The target is an ankyrin repeat domain-containing protein from Bacteroidota, or possibly one domain of it. Its site is almost entirely helical and mixes hydrophobic side chains with charged ones, many of them basic. The binder is a 79-residue minibinder that faces this site with two helices. All structures and binding effects here are computed, not measured.

Target sequence: MKTSYPAKILLAWGEAISGNKKIREWLMENGYPELGIFVFALRNKDDAKKWLFENNFRHLAATISGAEGNKGAIEWLSKSDFDVLARVAGVGDGDEPAFKWLLANGHREMAMIGKKIEAVKDEIERDNNDVHKISQE

Starting binder: NPVVLSLIEDLLFLMAEYVLKVKEVAANPEENAEFAAESKDFAEKDLKELKAYAARLRREGKLSPEAEAVYQEYMRKIQ

Folding the sequences together gives this model.
């Protein structure tokens, strides 16, 4: 099970999260399908979340759940030796101490990934709370 | 308050560093030519986002003179 990635792959993952479809497809085709699928799962594709869970990437699924406010998922990550991902999930959920912790401990690519996750979740939250969308119902 | 400014500045500088690192990957095709090619288009998008964020901070009065100087140093390296 992959638990760390080269810095170049972390940069690519961040770009895929931010919406670069070409880099997402590159990850899918170049030995990092879990990072490409993570992007779909982050945007609430249920099949992608299921794939991560079934293919031994529960830590990535837990990162998404933690970024969505599930404190139990963050706790599980910490207990399972995924301390960095626990903080990435925290950053995704707006936890500024987790962001500072990642920076202070030299996890700068992961800190950026956490902020990109936060941006995606904030975007999704704003779309779900759009008064225009709600009032059309 | 230096703590609040530090958090905002940390994010700006992290974004700038990220753009610089992506550009360095794009400039080194000998190690992974396909990845370097994809990273080139990528660096341009990242640069636009970085510039947009800096401009927003400037409009909102959240970009101190010290942070502006550091940002401009990154921009010189990024070119």
């Amino acid at each position: 099970m992959k638990t760390s990635y080269p810095a170049k792959i972390l940069l690519a993952w961040g770009e895929a999260i931010s919406g670069n479809k070409k880099i997402r497809e590159w990850l899918m085709e170049n030995g990092y399908p879990e990072l490409g699928i993570f992007v779909f799962a982050l945007r609430n594709k249920d099949d992608a979340k299921k794939w991560l869970f079934e293919n031994n990437f529960r830590h990535l699924a837990a990162t998404i759940s933690g970024a969505e406010g599930n404190k139990g998922a963050i706790e599980w990550l910490s207990k399972s030796d995924f301390d960095v991902l626990a903080r990435v999930a925290g950053v995704g959920d707006g936890d500024e101490p987790a962001f500072k912790w990642l920076l202070a401990n030299g996890h700068r690519e992961m800190a950026m990934i956490g902020k990109k996750i936060e941006a995606v979740k904030d975007e999704i939250e704003r779309d779900n709370n759009d008064v225009h969308k709600i009032s059309q119902e | 308050n230096p703590v609040v400014l530090s958090l905002i500045e940390d994010l700006l500088f992290l974004m700038a560093e990220y753009v610089l690192k992506v550009k360095e990957v794009a400039a080194n095709p000998e190690e992974n030519a396909e990845f370097a090619a994809e990273s080139k288009d990528f660096a341009e998008k990242d640069l636009k986002e970085l510039k947009a964020y800096a401009a927003r901070l400037r409009r909102e009065g959240k970009l101190s003179p010290e942070a502006e100087a550091v940002y401009q140093e990154y921009m010189r390296k990024i070119q």

Each round edits the reference, meaning the best binder so far, which is initially the starting design.

Round 1 makes E38I in the binder's second helix, where the glutamate lies against target K22 and I23. The predicted outcome for engagement of the target is a large improvement, and the edit is kept. Isoleucine retains both contacts and adds target W26, probably because a nonpolar side chain suits this patch better than a carboxylate.

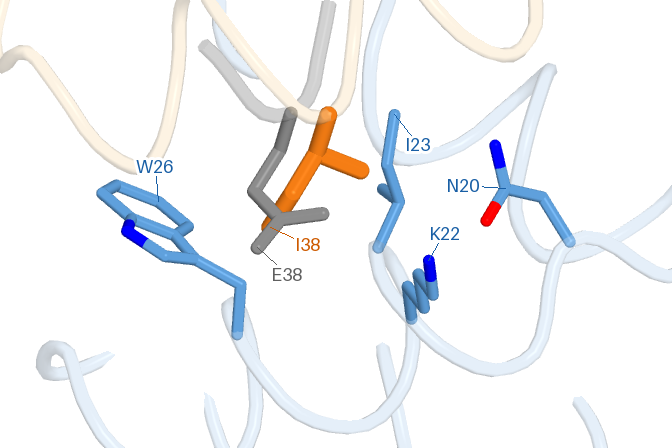
E38I, with the old side chain gray, the new one orange, and target N20, K22, I23 and W26 blue. Throughout, dashed lines are the polar contacts of just the one model drawn; a bond that most other predictions lack is treated as absent in the text.

Round 2 places V22F in the first helix, where the valine touches target L11. The variant is likely a far poorer binder than the reference and is dropped. The ring reaches target E15, as does binder F42, while binder Y18 loses its hydrogen bonds to that glutamate. In these surroundings, the added bulk may cause crowding.

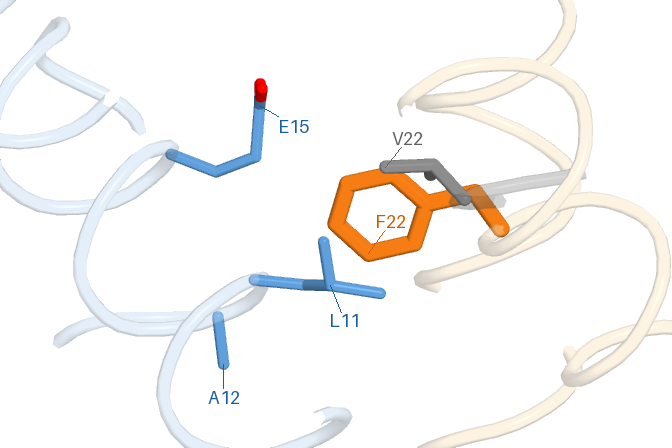
V22F beside target L11, A12 and E15.

In round 3, D10K replaces an aspartate that forms a salt bridge with target K100 and touches L103. Were the binder to take on this edit, the expected result would be a loss of binding, so D10 stays. Lysine keeps the L103 contact but forfeits the bridge, and presumably meets repulsion from the target lysine.

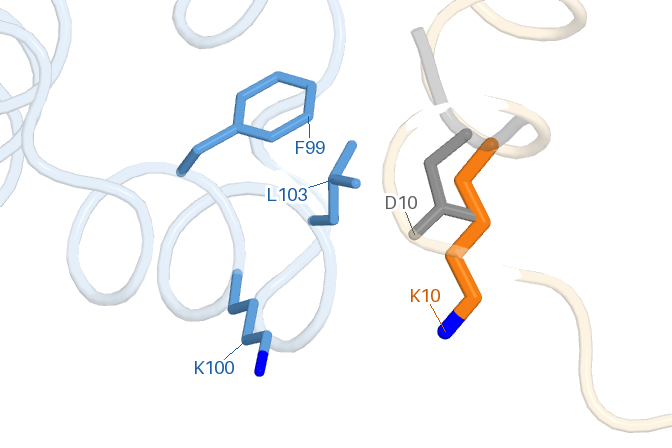
D10K with target F99, K100 and L103.

Round 4 pairs L7V, at a leucine resting on target E96 and K100, with D41E, at an aspartate bridged to target K22. Predicted binding improves, and both edits enter the reference. V7 adds target F99, E41 keeps the bridge, and binder L11 and F42 gain contacts. The helices may seat more closely, though neither edit can be credited alone.

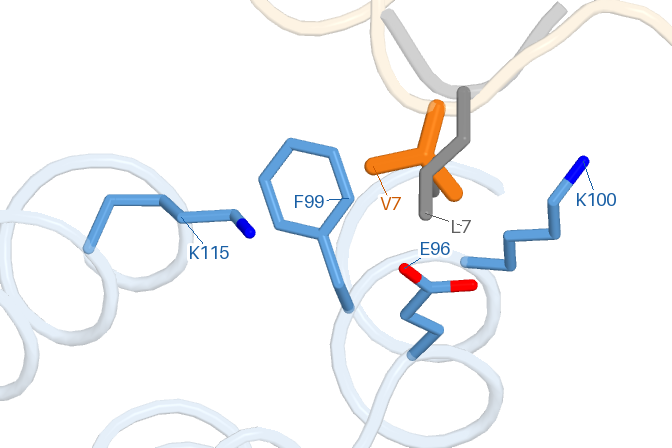
L7V among target E96, F99, K100 and K115.

Round 5 combines D10I and E17Q. In the current reference, D10 touches target L103, and E17 forms a salt bridge with target R108. The pair shifts computed binding very unfavorably and is discarded. No reliable bound arrangement emerges, perhaps because two acids are removed opposite a basic stretch of the target.

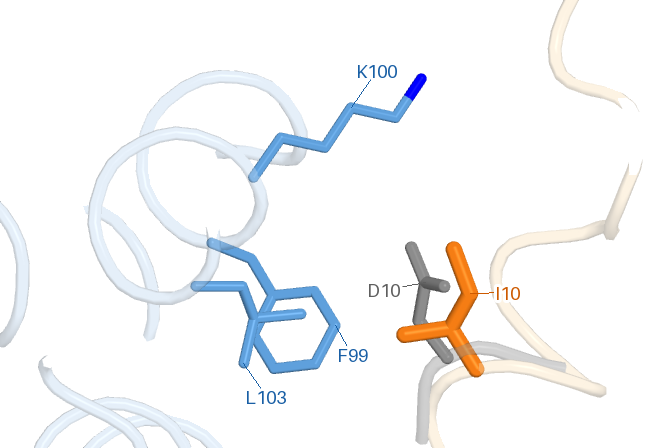
D10I near target F99, K100 and L103.

Round 6 tests E41V at the glutamate paired with target K22. The predicted affinity trails that of the reference, which keeps E41. Valine finds no lasting contact with the target, suggesting that the salt bridge, available to either aspartate or glutamate, is what this position contributes.

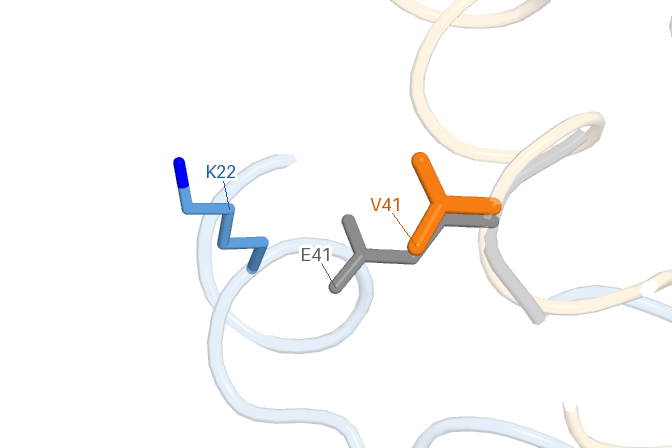
E41V opposite target K22.

Round 7 introduces D10V and E34V, replacing acids that touch target L103 and W26, respectively. The modelled outcome is a large loss of engagement, and neither edit is retained. The binder cannot be placed with confidence, so contacts offer no explanation, although reduced charge complementarity is plausible.

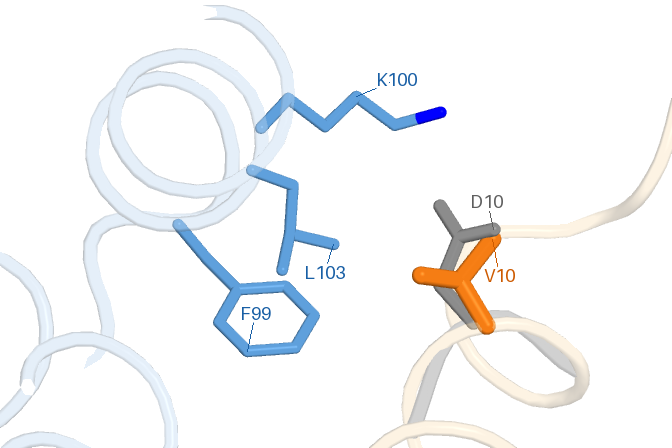
D10V, overlaid on the earlier design's pose, with target F99, K100 and L103.

Round 8 makes L14V and E17I. The leucine nestles among target F99, L103, R108, A111 and M112, while the glutamate pairs with R108. This is likely a poorer binder, and the reference stands. V14 reaches only L103 and M112, and I17 touches R108 without a salt bridge. Either thinner packing or the missing charge could be responsible.

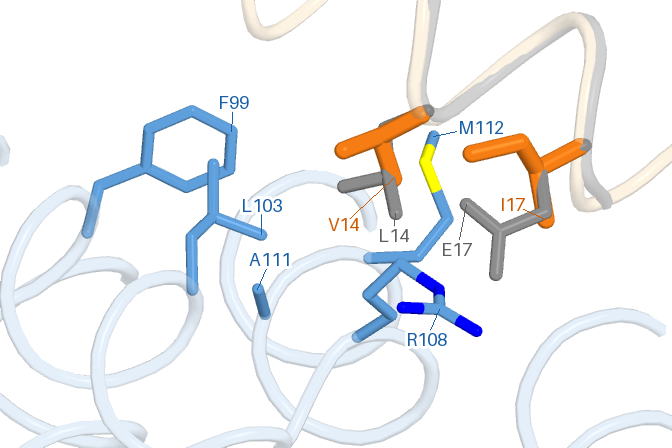
L14V and E17I with target F99, L103, R108, A111 and M112.

Round 9 joins E17P, at the partner of target R108, to Y18R, at a tyrosine that hydrogen-bonds to target L11 and E15 and touches M112 and K116. Adopting them would bring a severe predicted loss of binding, so both are set aside. No dependable complex is obtained. Proline may distort the helix as well as remove the bridge, and arginine brings positive charge near target K116.

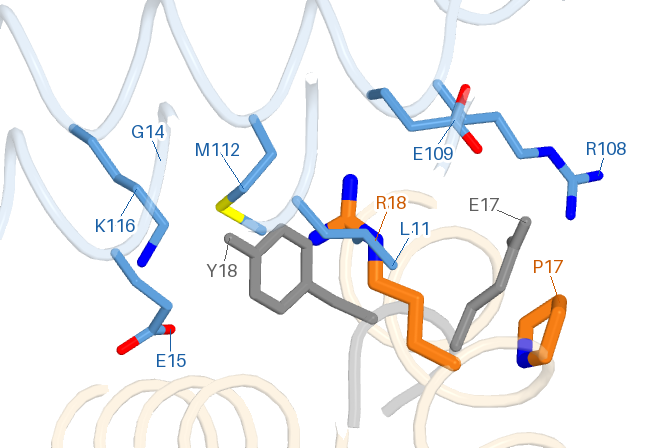
E17P and Y18R with target residues including L11, E15, R108, M112 and K116.

In round 10, E17R and E41Y replace the acids bridged to target R108 and K22. Computed binding worsens sharply, and the reference is unchanged. The variant has no well-defined position on the target, conceivably because each helix loses a salt bridge and R17 would face another arginine.

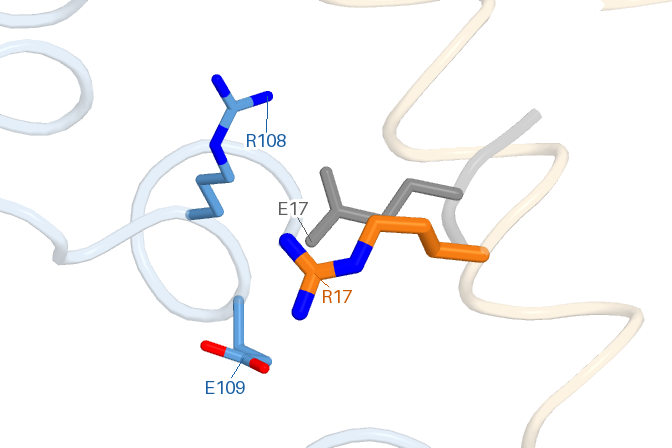
E17R near target R108 and E109.

Round 11 couples V22F, at the valine on target L11, with F42I, at a ring lying on target E15 and I23. Together they shift predicted binding favorably and are carried forward. F22 spans target L11 and E15, I42 adds target N20, and binder N32 gains a hydrogen bond to target W26, although binder L14 and Y18 give up some contacts. Since V22F alone fared badly in an earlier reference, the smaller residue at 42 may make room for its ring.

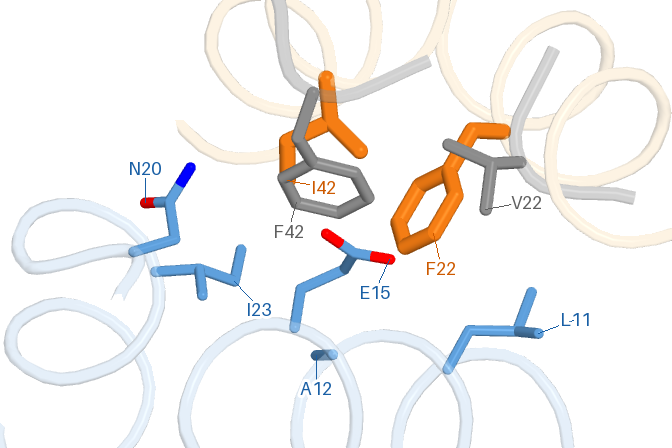
V22F and F42I with target L11, A12, E15, N20 and I23.

Round 12 makes Y18V and V25Y. The tyrosine now lies against target L11, M112 and K116, while the valine only grazes target K8. The expected affinity exceeds that of the reference, and both edits are adopted. V18 keeps just M112, whereas Y25 covers target K8 and L11. Moving aromatic bulk along the helix may fit the surface better, but the two effects are not separated.

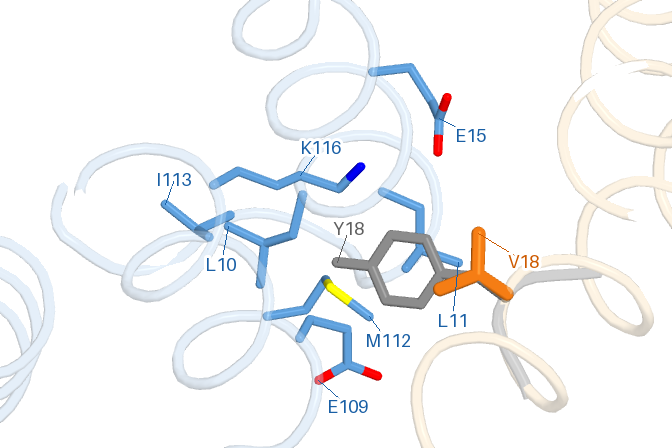
Y18V with target residues including L11, E15, M112 and K116.

Round 13 tries L11M, at the binder leucine touching target M112 and K115, and F22V, at the ring on target L11 and E15. The predicted outcome is a loss, so the reference remains. Methionine preserves the leucine's contacts, while V22 has no steady partner, making the missing ring the likelier cause.

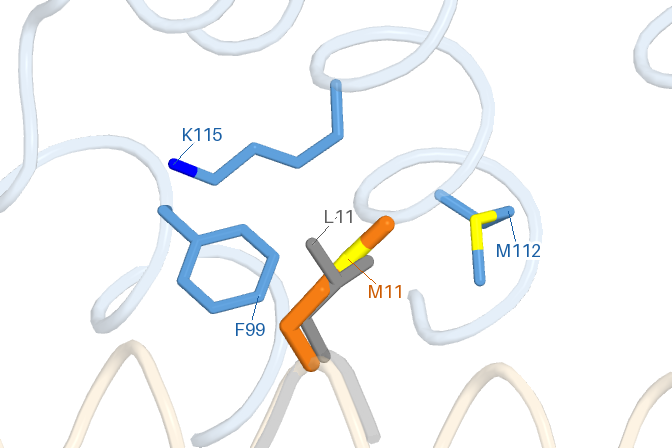
Binder L11M beside target F99, M112 and K115.

Round 14 brings E31W, at a loop glutamate bridged to target K8, and E34M, at one touching target W26 close to E29. The variant is likely on par with the reference and is not adopted. W31 contacts K8 and W26, and M34 stays on W26. New packing and relief of repulsion from E29 may offset the lost bridge.

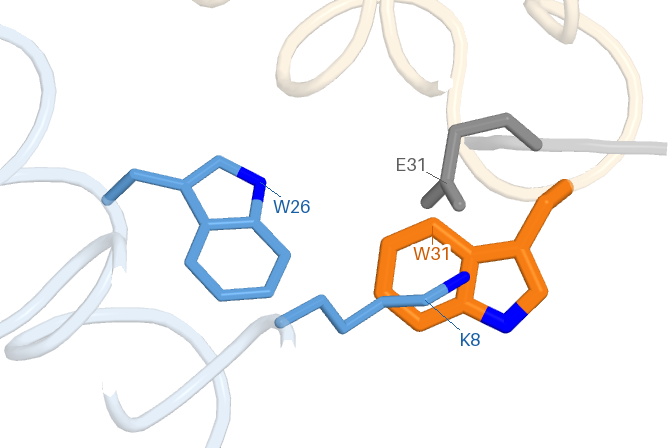
E31W with target K8 and W26.

In round 15, F22Q and F35W replace one ring on target L11 and E15 and another among target K8, A12, I23 and W26. Taking them on would cause a large modelled loss of binding, so both phenylalanines stay. Q22 loses E15, W35 loses I23, and binder N32 loses its hydrogen bond to W26. Glutamine may be too polar, tryptophan too large, or both.

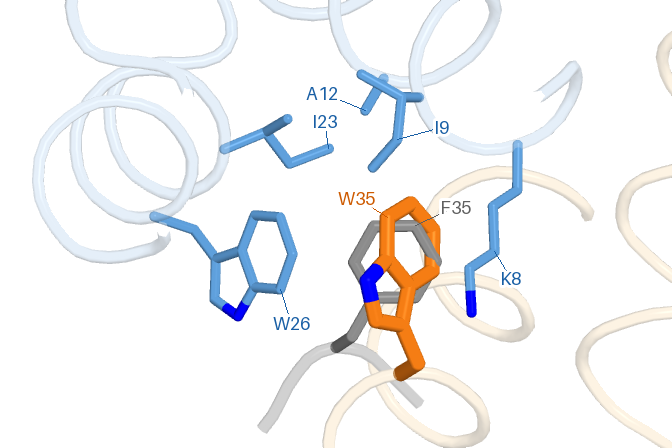
F35W among target K8, I9, A12, I23 and W26.

Round 16 combines L14I, at the leucine against target F99, L103, R108 and M112, with F35D, at the ring among target K8, A12, I23 and W26. Predicted binding worsens greatly, and the pair is dropped. No trustworthy bound structure results. A carboxylate in the ring's largely nonpolar niche is probably costly, and altered branching at 14 may contribute.

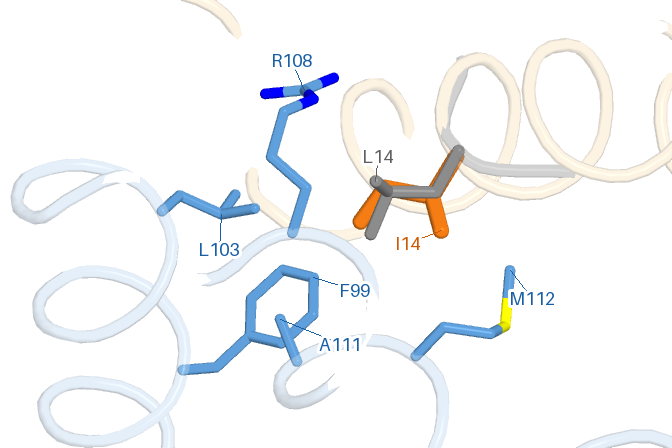
L14I, overlaid on the earlier design's pose, with target F99, L103, R108, A111 and M112.

Round 17 makes Y25F at the tyrosine covering target K8 and L11. The edit leaves computed binding about where it was, and Y25 is retained. Phenylalanine makes the same contacts, which suggests that the hydroxyl adds little.

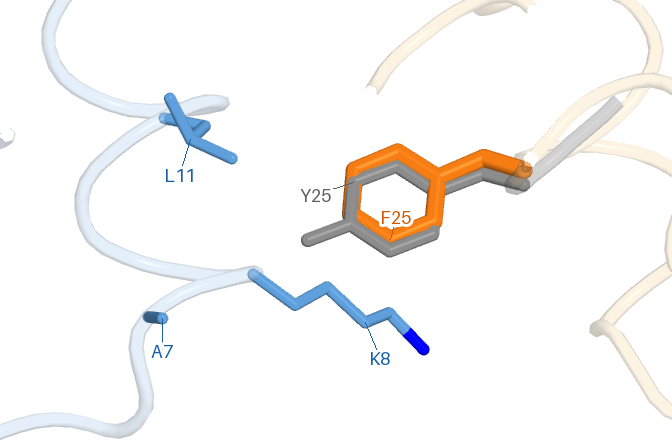
Y25F beside target A7, K8 and L11.

Round 18 pairs N32D, at the loop asparagine hydrogen-bonded to target W26, with I38L, at the isoleucine on target K22, I23 and W26. The predicted affinity roughly equals that of the reference, which stands. Both replacements preserve those contacts, though binder I42 loses target N20, so these conservative changes appear tolerable together.

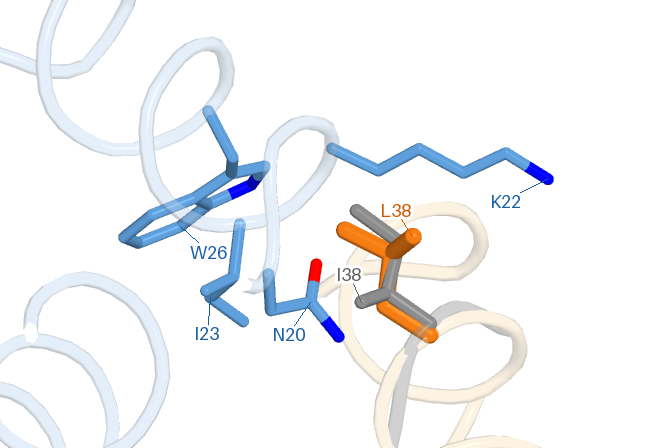
I38L with target N20, K22, I23 and W26.

The best design of the series is the reference from round 12, carrying L7V, Y18V, V22F, V25Y, E38I, D41E and F42I. Its interface is modelled with confidence, and it is predicted to bind far better than the start.

Final binder: NPVVLSVIEDLLFLMAEVVLKFKEYAANPEENAEFAAISKEIAEKDLKELKAYAARLRREGKLSPEAEAVYQEYMRKIQ

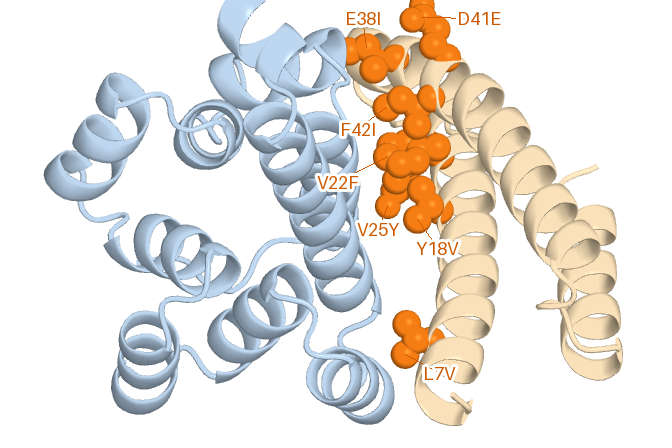
The final complex, with the target pale blue, the binder pale orange, and side chains that differ from the start as orange spheres.

Against this target, the predictions favor hydrophobic packing from both binder helices, bordered by acids. On the first helix, they favor leucine at 14 against target F99, L103 and M112, and aromatic rings at 22 and 25 over target L11, accompanied by valines at binder positions 7 and 18. On the second, they favor phenylalanine at 35 and isoleucine or leucine at 38 against target I23 and W26, with isoleucine at binder position 42. Binder acids at 10, 17 and 41 complement target K100, R108 and K22, while binder positions 31, 32 and 34 appear more permissive.

The predictions disfavor removing or reversing those three charges, and placing a ring at binder position 22 while 42 remains phenylalanine. On the less direct evidence of paired edits, they also argue against proline in the first helix, beta-branched residues at 14, glutamine at 22, and aspartate or tryptophan at 35.